Nanobody variants against a Campylobacterales ribonuclease P protein

The starting design is a nanobody (VHH) set against the protein component of ribonuclease P from Campylobacterales. Every structure and every effect on binding described here is predicted by computation, not measured.

Target sequence, possibly one domain of the protein: MITLKSKKDFDIVYKSPKKWHNPYFILFFKENLKSSRIGFCVSKKVGNAVCRNFVKRRLRNLYRNSMSNLISGDMVLLAKSGLDKAPYSTLQSSYNHALMRLKLLQTG

Starting nanobody: QLQLVESGGGLVQAGGSMRLSCAASGSISTYQMGWHRQAPGKQRELVAAIRNGVIAFYDSVKGRFTISRDNTKNTVYLQMNSLKVEDTAVYYCARWAGGQTNQFYWGQGTQVTVSS

This is the structural model for those sequences.
């Protein structure tokens, strides 16, 4: 999985007009036909290290399951407090809705 | 399955122009399409990509090449101008997914040879 490395790379994605809020996370996207990268932002406000690792794993699974249908570009998933307590099916539905609303799916 | 068929390659003198076509067996309107090339002994590299109105070029071809599509004919075009000997390669039409899957549908390739 190719990740965003620098603060500059994150800042470019954060400035994109393609962003979507829900109770669990914010999805940011910057289209780039040359490459696709993912960034996970899970602050200490979300919980302790065990909680943050769990949250990051859940977000990683959402991204991984969508990869075959995504358009190319850089995505950032910014976790909100409470994501660790939501049912995974609810996270999956919220993620899929964000993809649809931002038109990030390659399917016709 | 999706099939991609390239045409338009051949021999051209340096400074010349050539147009490649890629006919797809299915709809291309929502997909990421483009051209890659592979010179002898080198890795295949992206040349140009198009999705809807979004276009990207490899740096060395920027300003010399143009990419376009005709969704009614399911065809992608690469117009190559000011050709250089280093542009000599097999050019492949492709459709690929984003999100780091590296799943490509490839055409058979068409040879472009630029002579000095």
């Amino acid at each position: 999985m190719i990740t965003l490395k620098s603060k500059k790379d994150f800042d470019i994605v954060y400035k994109s007009p393609k962003k979507w809020h829900n109770p669990y996370f914010i999805l940011f996207f910057k289209e780039n036909l040359k490459s696709s990268r993912i960034g996970f932002c899970v602050s200490k406000k979300v919980g302790n290290a065990v909680c943050r690792n769990f949250v990051k794993r859940r977000l990683r699974n959402l991204y991984r399951n969508s990869m075959s249908n995504l358009i190319s570009g850089d995505m950032v998933l910014l976790a909100k407090s409470g994501l660790d307590k939501a049912p995974y099916s609810t996270l999956q539905s919220s993620y899929n809705h964000a993809l649809m609303r931002l038109k990030l799916l390659q399917t016709g | 399955q999706l099939q991609l068929v390239e045409s338009g390659g051949g021999l051209v003198q340096a400074g010349g122009s050539m147009r490649l076509s890629c006919a797809a067996s299915g709809s291309i309107s929502t997909y990421q399409m483009g051209w890659h090339r592979q010179a002898p002994g080198k890795q295949r590299e992206l040349v140009a990509a198009i999705r809807n109105g979004v276009i990207a070029f490899y740096d060395s071809v920027k300003g010399r090449f143009t990419i376009s599509r005709d969704n009614t004919k399911n065809t992608v075009y690469l117009q190559m101008n000011s050709l250089k000997v280093e542009d000599t390669a097999v050019y492949y039409c492709a459709r690929w997914a984003g999100g780091q899957t590296n799943q490509f549908y490839w055409g058979q390739g068409t040879q472009v040879t630029v002579s000095s």

Numbering is sequential along each chain, without an antibody scheme. The binder's CDR1 meets target Gln106 through Tyr31, and target Leu33 and Ser72 through Gln32. CDR2 and nearby framework residues cover the target loop bearing Leu33 and Lys34, while binder Arg51 forms a salt bridge with target Glu31. CDR3 runs past target Ser68 and Leu70 and sets its Gln100 among target Met1, Ile2, Ser36, Tyr63 and Met67. This design is the first running best, and all substitutions are in the binder.

1. Problem: What does p.Thr30Asn in CDR1 do? Solution: Computed binding goes up, and this design becomes the running best. Thr30 only grazes target Gln106, Thr107 and Gly108, whereas Asn30 rests against Gln106 and hydrogen-bonds to its backbone. The amide probably reaches a partner that the shorter threonine cannot. Binder Gln32 also gains a hydrogen bond to the backbone of target Ser72.

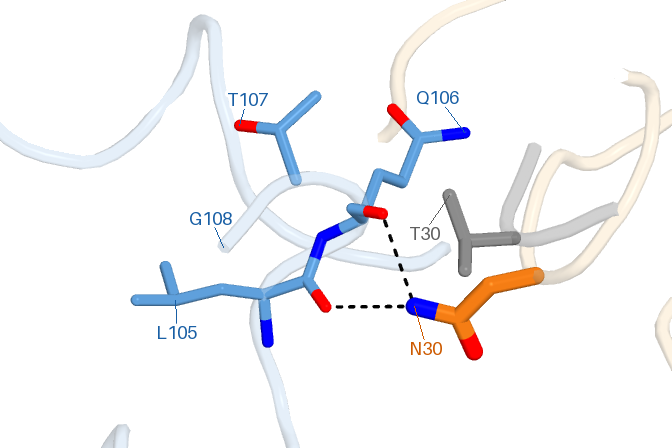
Close-up of p.Thr30Asn, with the old side chain gray, the new one orange and target Leu105 to Gly108 blue. Only one of the repeated predictions is pictured each time, with dashes for its possible hydrogen bonds; the text counts only contacts that most of the models share.

2. Problem: How does p.Gly98Arg in CDR3 fare? Solution: The design is far less likely to bind, by the model, and is set aside. Gly98 shares a backbone-to-backbone hydrogen bond with target Leu70; with arginine, the binder cannot be placed reliably. So close an approach may leave no room for a long side chain.

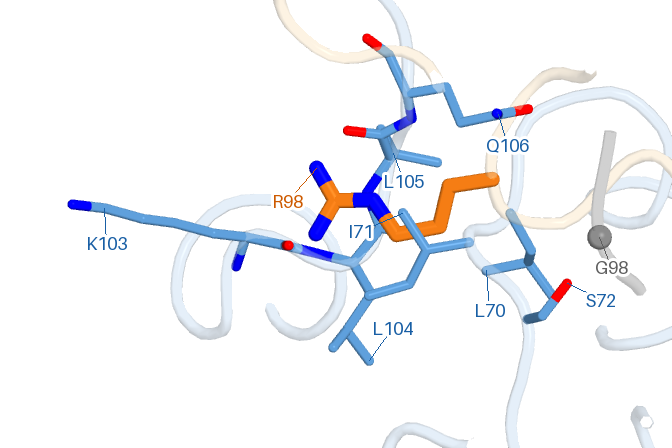
The p.Gly98Arg variant laid onto the earlier pose, near target Leu70 to Ser72 and Lys103 to Gln106.

3. Problem: What follows from p.Val54His in CDR2? Solution: Computed binding goes down, so valine stays. Both side chains lie against target Glu31 and Leu33, and binder Gln100 even gains a hydrogen bond to the backbone of target Ser36. The contacts do not explain the loss.

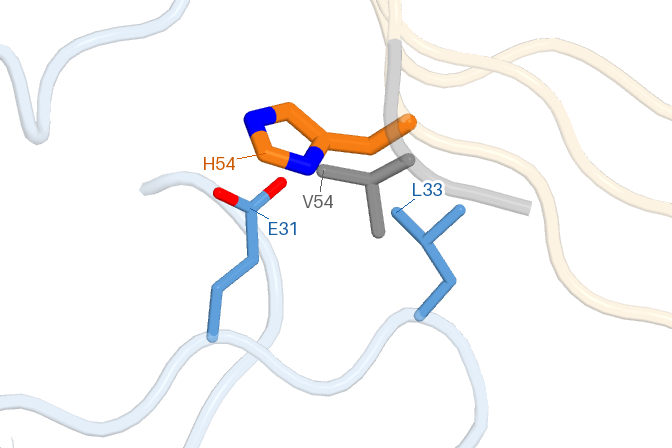
The p.Val54His substitution beside target Glu31 and Leu33.

4. Problem: Does p.Phe57Tyr in CDR2 change anything? Solution: By the model, this design is less likely to bind, and phenylalanine is kept. Either residue hydrogen-bonds to target Lys34 through its own backbone, which leaves the cost of the added hydroxyl unexplained.

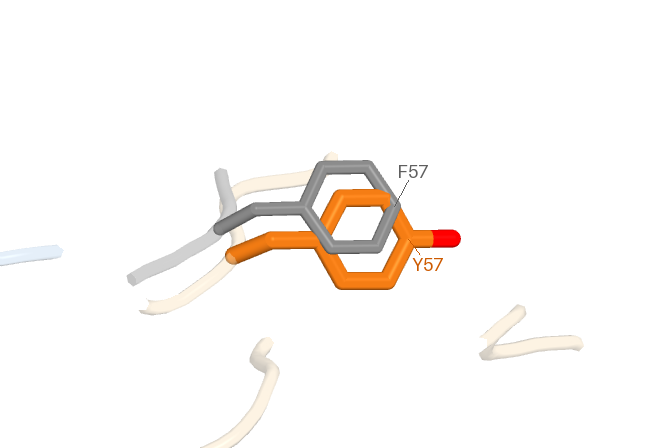
Close-up of p.Phe57Tyr, with no target residue near enough to be drawn.

5. Problem: What is the effect of p.Gln32Tyr in CDR1? Solution: Computed binding goes down sharply, and the running best stands. Gln32 touches target Leu33, Ile71 and Ser72, hydrogen-bonding to both the backbone and the side chain of Ser72. The tyrosine design has no dependable predicted arrangement, perhaps because a rigid ring cannot fit where the slender amide does.

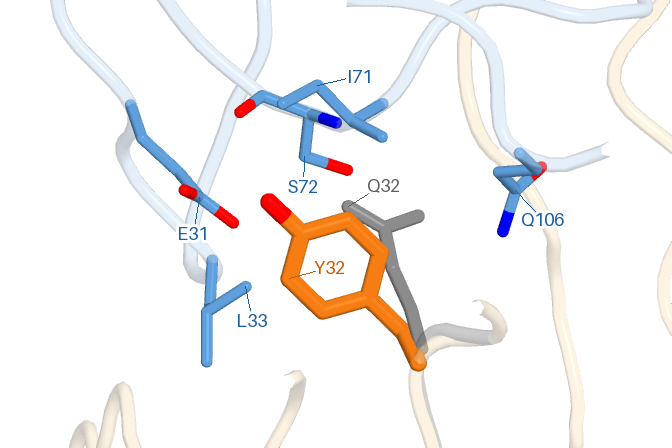
The p.Gln32Tyr variant laid onto the earlier pose, near target Leu33, Ile71 and Ser72.

6. Problem: How does p.Gly98Tyr in CDR3 compare with the running best? Solution: The model makes it far less likely to bind, so glycine remains. No trustworthy complex emerges to replace the one in which Gly98 bonds to the backbone of target Leu70. An aromatic and a charged residue fare alike, suggesting a need for glycine's small size or backbone freedom.

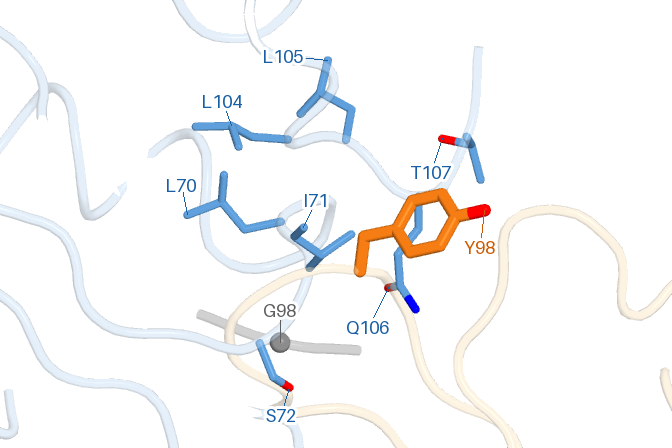
The p.Gly98Tyr variant laid onto the earlier pose, near target Leu70 to Ser72 and Leu104 to Thr107.

7. Problem: What happens with p.Tyr31Arg + p.Arg51His, in CDR1 and CDR2? Solution: Computed binding goes down steeply, and neither is kept. In the running best, Tyr31 leans on target Gln106 and Thr107, while Arg51 pairs with target Glu31 and touches Ile71. The variant's placement is uncertain. Histidine, shorter and mostly neutral, would probably lose the salt bridge, but either substitution could be responsible.

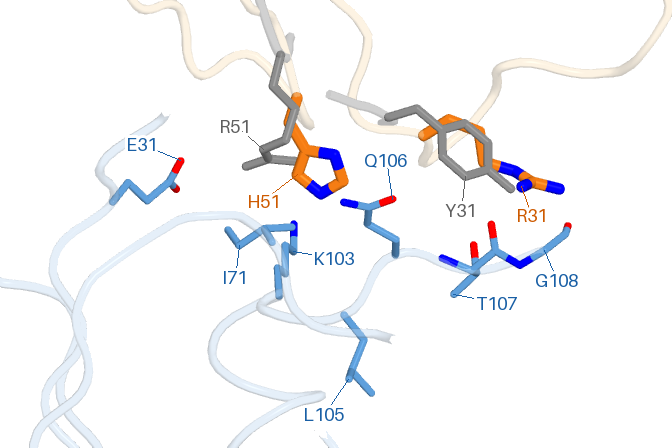
Close-up of p.Tyr31Arg + p.Arg51His, with target residues including Glu31, Ile71, Gln106 and Thr107.

8. Problem: What comes of p.Trp96Arg + p.Gln103Tyr, both in CDR3? Solution: The design is more likely to bind, by the model, and becomes the running best. Trp96 bonds through its backbone to target Gln106, whereas Arg96 hydrogen-bonds to target Ser72. Gln103 skims target Ser68, and Tyr103 makes no lasting contact. Binder Gln32 trades its bonds with target Ser72 for one to the Leu33 backbone, while binder Gln100 gains contact with target Leu70 and a bond to the Ile71 backbone. A flexible hydrogen-bond donor at position 96 may suit this target loop, though neither substitution is tested alone.

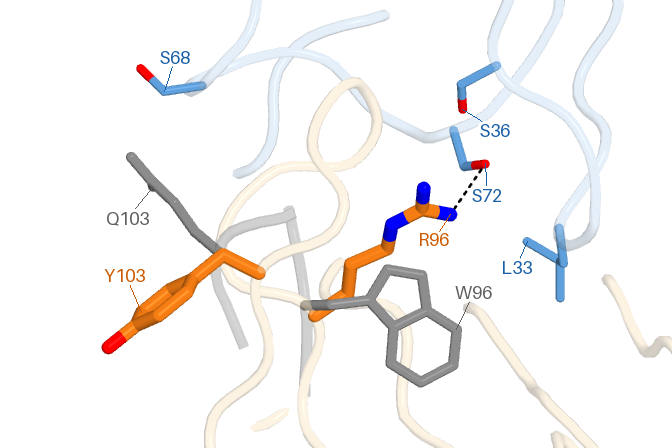
Close-up of p.Trp96Arg + p.Gln103Tyr, with target Leu33, Ser36, Ser68 and Ser72.

9. Problem: On this running best, how does p.Gln32Tyr behave? Solution: Computed binding again goes far down, so glutamine stays. Gln32 now lies against target Leu33 and bonds to its backbone, and tyrosine once more leaves the complex poorly defined. Lost bonds to target Ser72 thus seem an incomplete explanation, and bulk is a plausible cause in both settings.

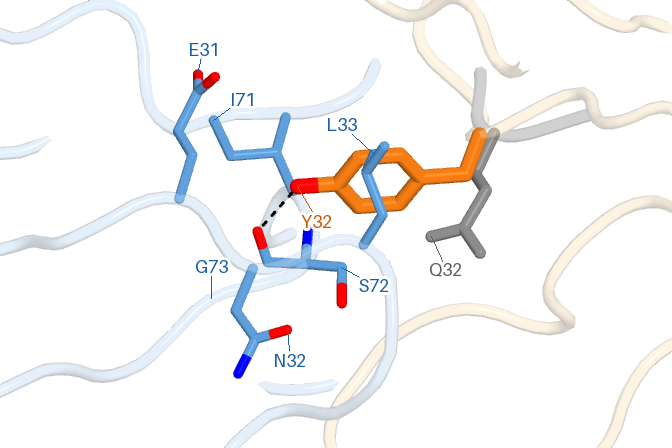
The p.Gln32Tyr substitution among target Glu31 to Leu33 and Ile71 to Gly73.

10. Problem: What does p.Thr101Asn in CDR3 bring? Solution: Computed binding goes up, and Asn101 joins the running best. Thr101 brushes target Met67 and Ser68, and Asn101 just reaches target Ile2, so the benefit may be indirect. Binder Asn30 picks up hydrogen bonds to the backbone of target Leu105 and Gln106, as does binder Arg96 to that of Leu70. Binder Gln100 lets go of target Leu70 and Ile71.

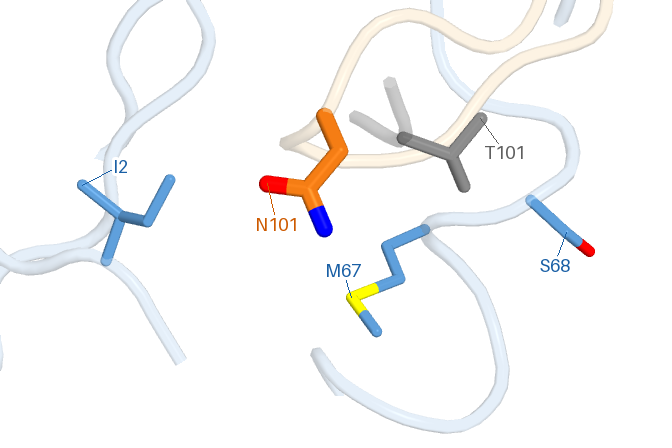
The p.Thr101Asn substitution with target Ile2, Met67 and Ser68.

11. Problem: Does p.Ile55Leu in CDR2 matter? Solution: Computed binding is about the same, and isoleucine is retained. Both isomers make only glancing contact with target Leu33, so moving the branch probably alters little.

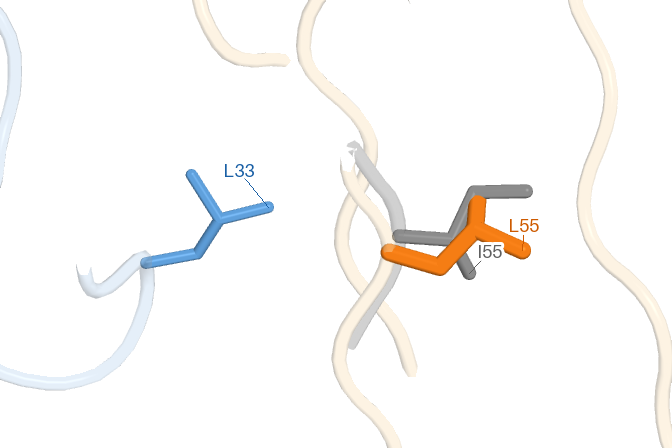
The p.Ile55Leu substitution beside target Leu33.

12. Problem: How does p.Asn30His in CDR1 turn out? Solution: It leaves the design less likely to bind, by the model, and is dropped. Asn30 hydrogen-bonds to the backbone of target Leu105 and Gln106, whereas His30 merely grazes Thr107. Histidine and threonine are both polar, so asparagine's advantage probably lies in its geometry.

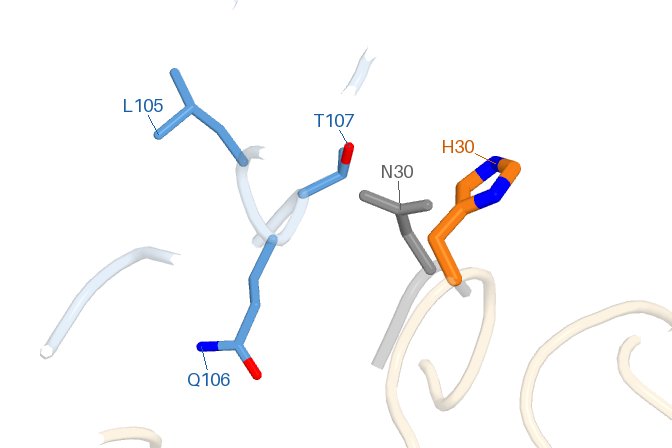
The p.Asn30His substitution with target Leu105, Gln106 and Thr107.

13. Problem: What about p.Ile55Val in CDR2? Solution: The model finds it about as likely to bind, and the running best is unchanged. Valine, like isoleucine, hardly meets target Leu33, consistent with a peripheral position.

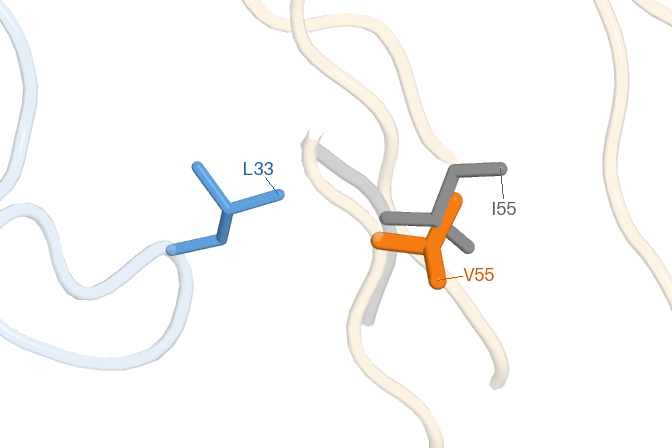
The p.Ile55Val substitution beside target Leu33.

14. Problem: Where does p.Gln32Arg in CDR1 lead? Solution: Computed binding goes down heavily, and Gln32 is kept. Glutamine holds the backbone of target Leu33, but the arginine design finds no convincing placement. Arginine can also donate hydrogen bonds, so excess size, shared with tyrosine, may be the obstacle.

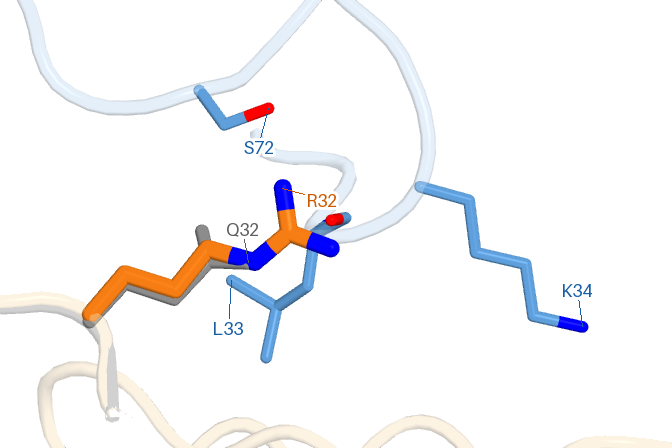
The p.Gln32Arg variant laid onto the earlier pose, near target Leu33, Lys34 and Ser72.

15. Problem: What results from p.Gln100Trp in CDR3? Solution: By the model, the design is far less likely to bind, and it is not carried forward. Gln100 nestles among target Met1, Ile2, Ser36, Tyr63 and Met67, hydrogen-bonding to Tyr63 and to the backbone of Ile2 and Ser36. Tryptophan keeps only the methionine contacts, suggesting that its large ring cannot serve this site's polar groups. Binder Arg96 also loses a bond to target Gln106, while binder Arg51 gains contact with target Leu33.

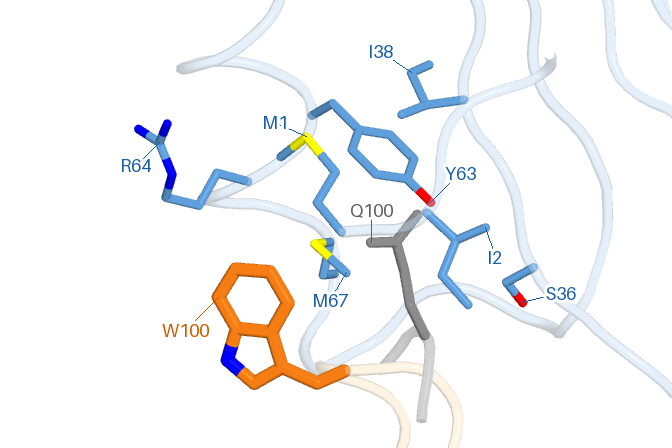
The p.Gln100Trp substitution with target residues including Met1, Ile2, Ser36, Tyr63 and Met67.

16. Problem: How does p.Arg51Thr + p.Gln100Ser, in CDR2 and CDR3, perform? Solution: Computed binding goes far down, and both are discarded. Arg51 supplies the salt bridge to target Glu31, and Gln100 the bonds to target Ile2, Ser36 and Tyr63; with both replaced, the binder's position is unresolved. The shorter side chains probably cannot span these gaps, though their effects cannot be separated.

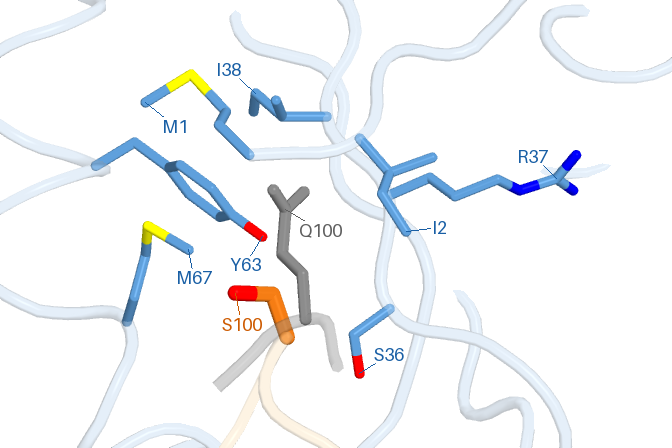
Close-up of p.Gln100Ser, with target residues including Met1, Ile2, Ser36, Tyr63 and Met67.

The overall best is design 10, carrying p.Thr30Asn + p.Trp96Arg + p.Thr101Asn + p.Gln103Tyr. By the model, it is far more likely to bind than the start, and its interface is predicted with confidence.

Final nanobody: QLQLVESGGGLVQAGGSMRLSCAASGSISNYQMGWHRQAPGKQRELVAAIRNGVIAFYDSVKGRFTISRDNTKNTVYLQMNSLKVEDTAVYYCARRAGGQNNYFYWGQGTQVTVSS

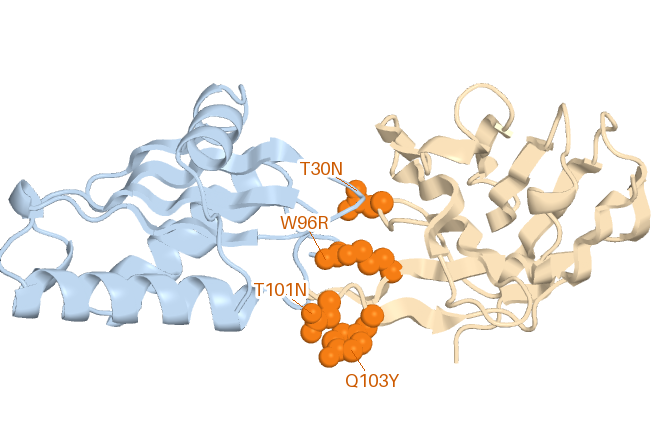
The final complex, with the target pale blue, the binder pale orange and side chains that differ from the start as orange spheres.

Against this target, the predictions favor well-sized polar side chains that hydrogen-bond to loop backbone. Binder amides do much of this: Asn30 at target Leu105 and Gln106, Gln32 at target Leu33, and Gln100 at target Ile2 and Ser36, with a further bond to Tyr63. Binder Arg51 offers a positive charge to target Glu31, and binder Arg96, favored together with Tyr103, reaches target Leu70 and Gln106. Binder Tyr31 lies against target Gln106 and Thr107, the binder's small nonpolar Ala49, Val54 and Ala56 cover target Leu33, and binder Asn101 seems to help indirectly.

Within the binder, the predictions tolerate isoleucine, leucine or valine at position 55. They disfavor large side chains in place of Gly98 or Gln32, tryptophan at 100, histidine at 30 or 54, tyrosine at 57, and both paired substitutions that remove Arg51.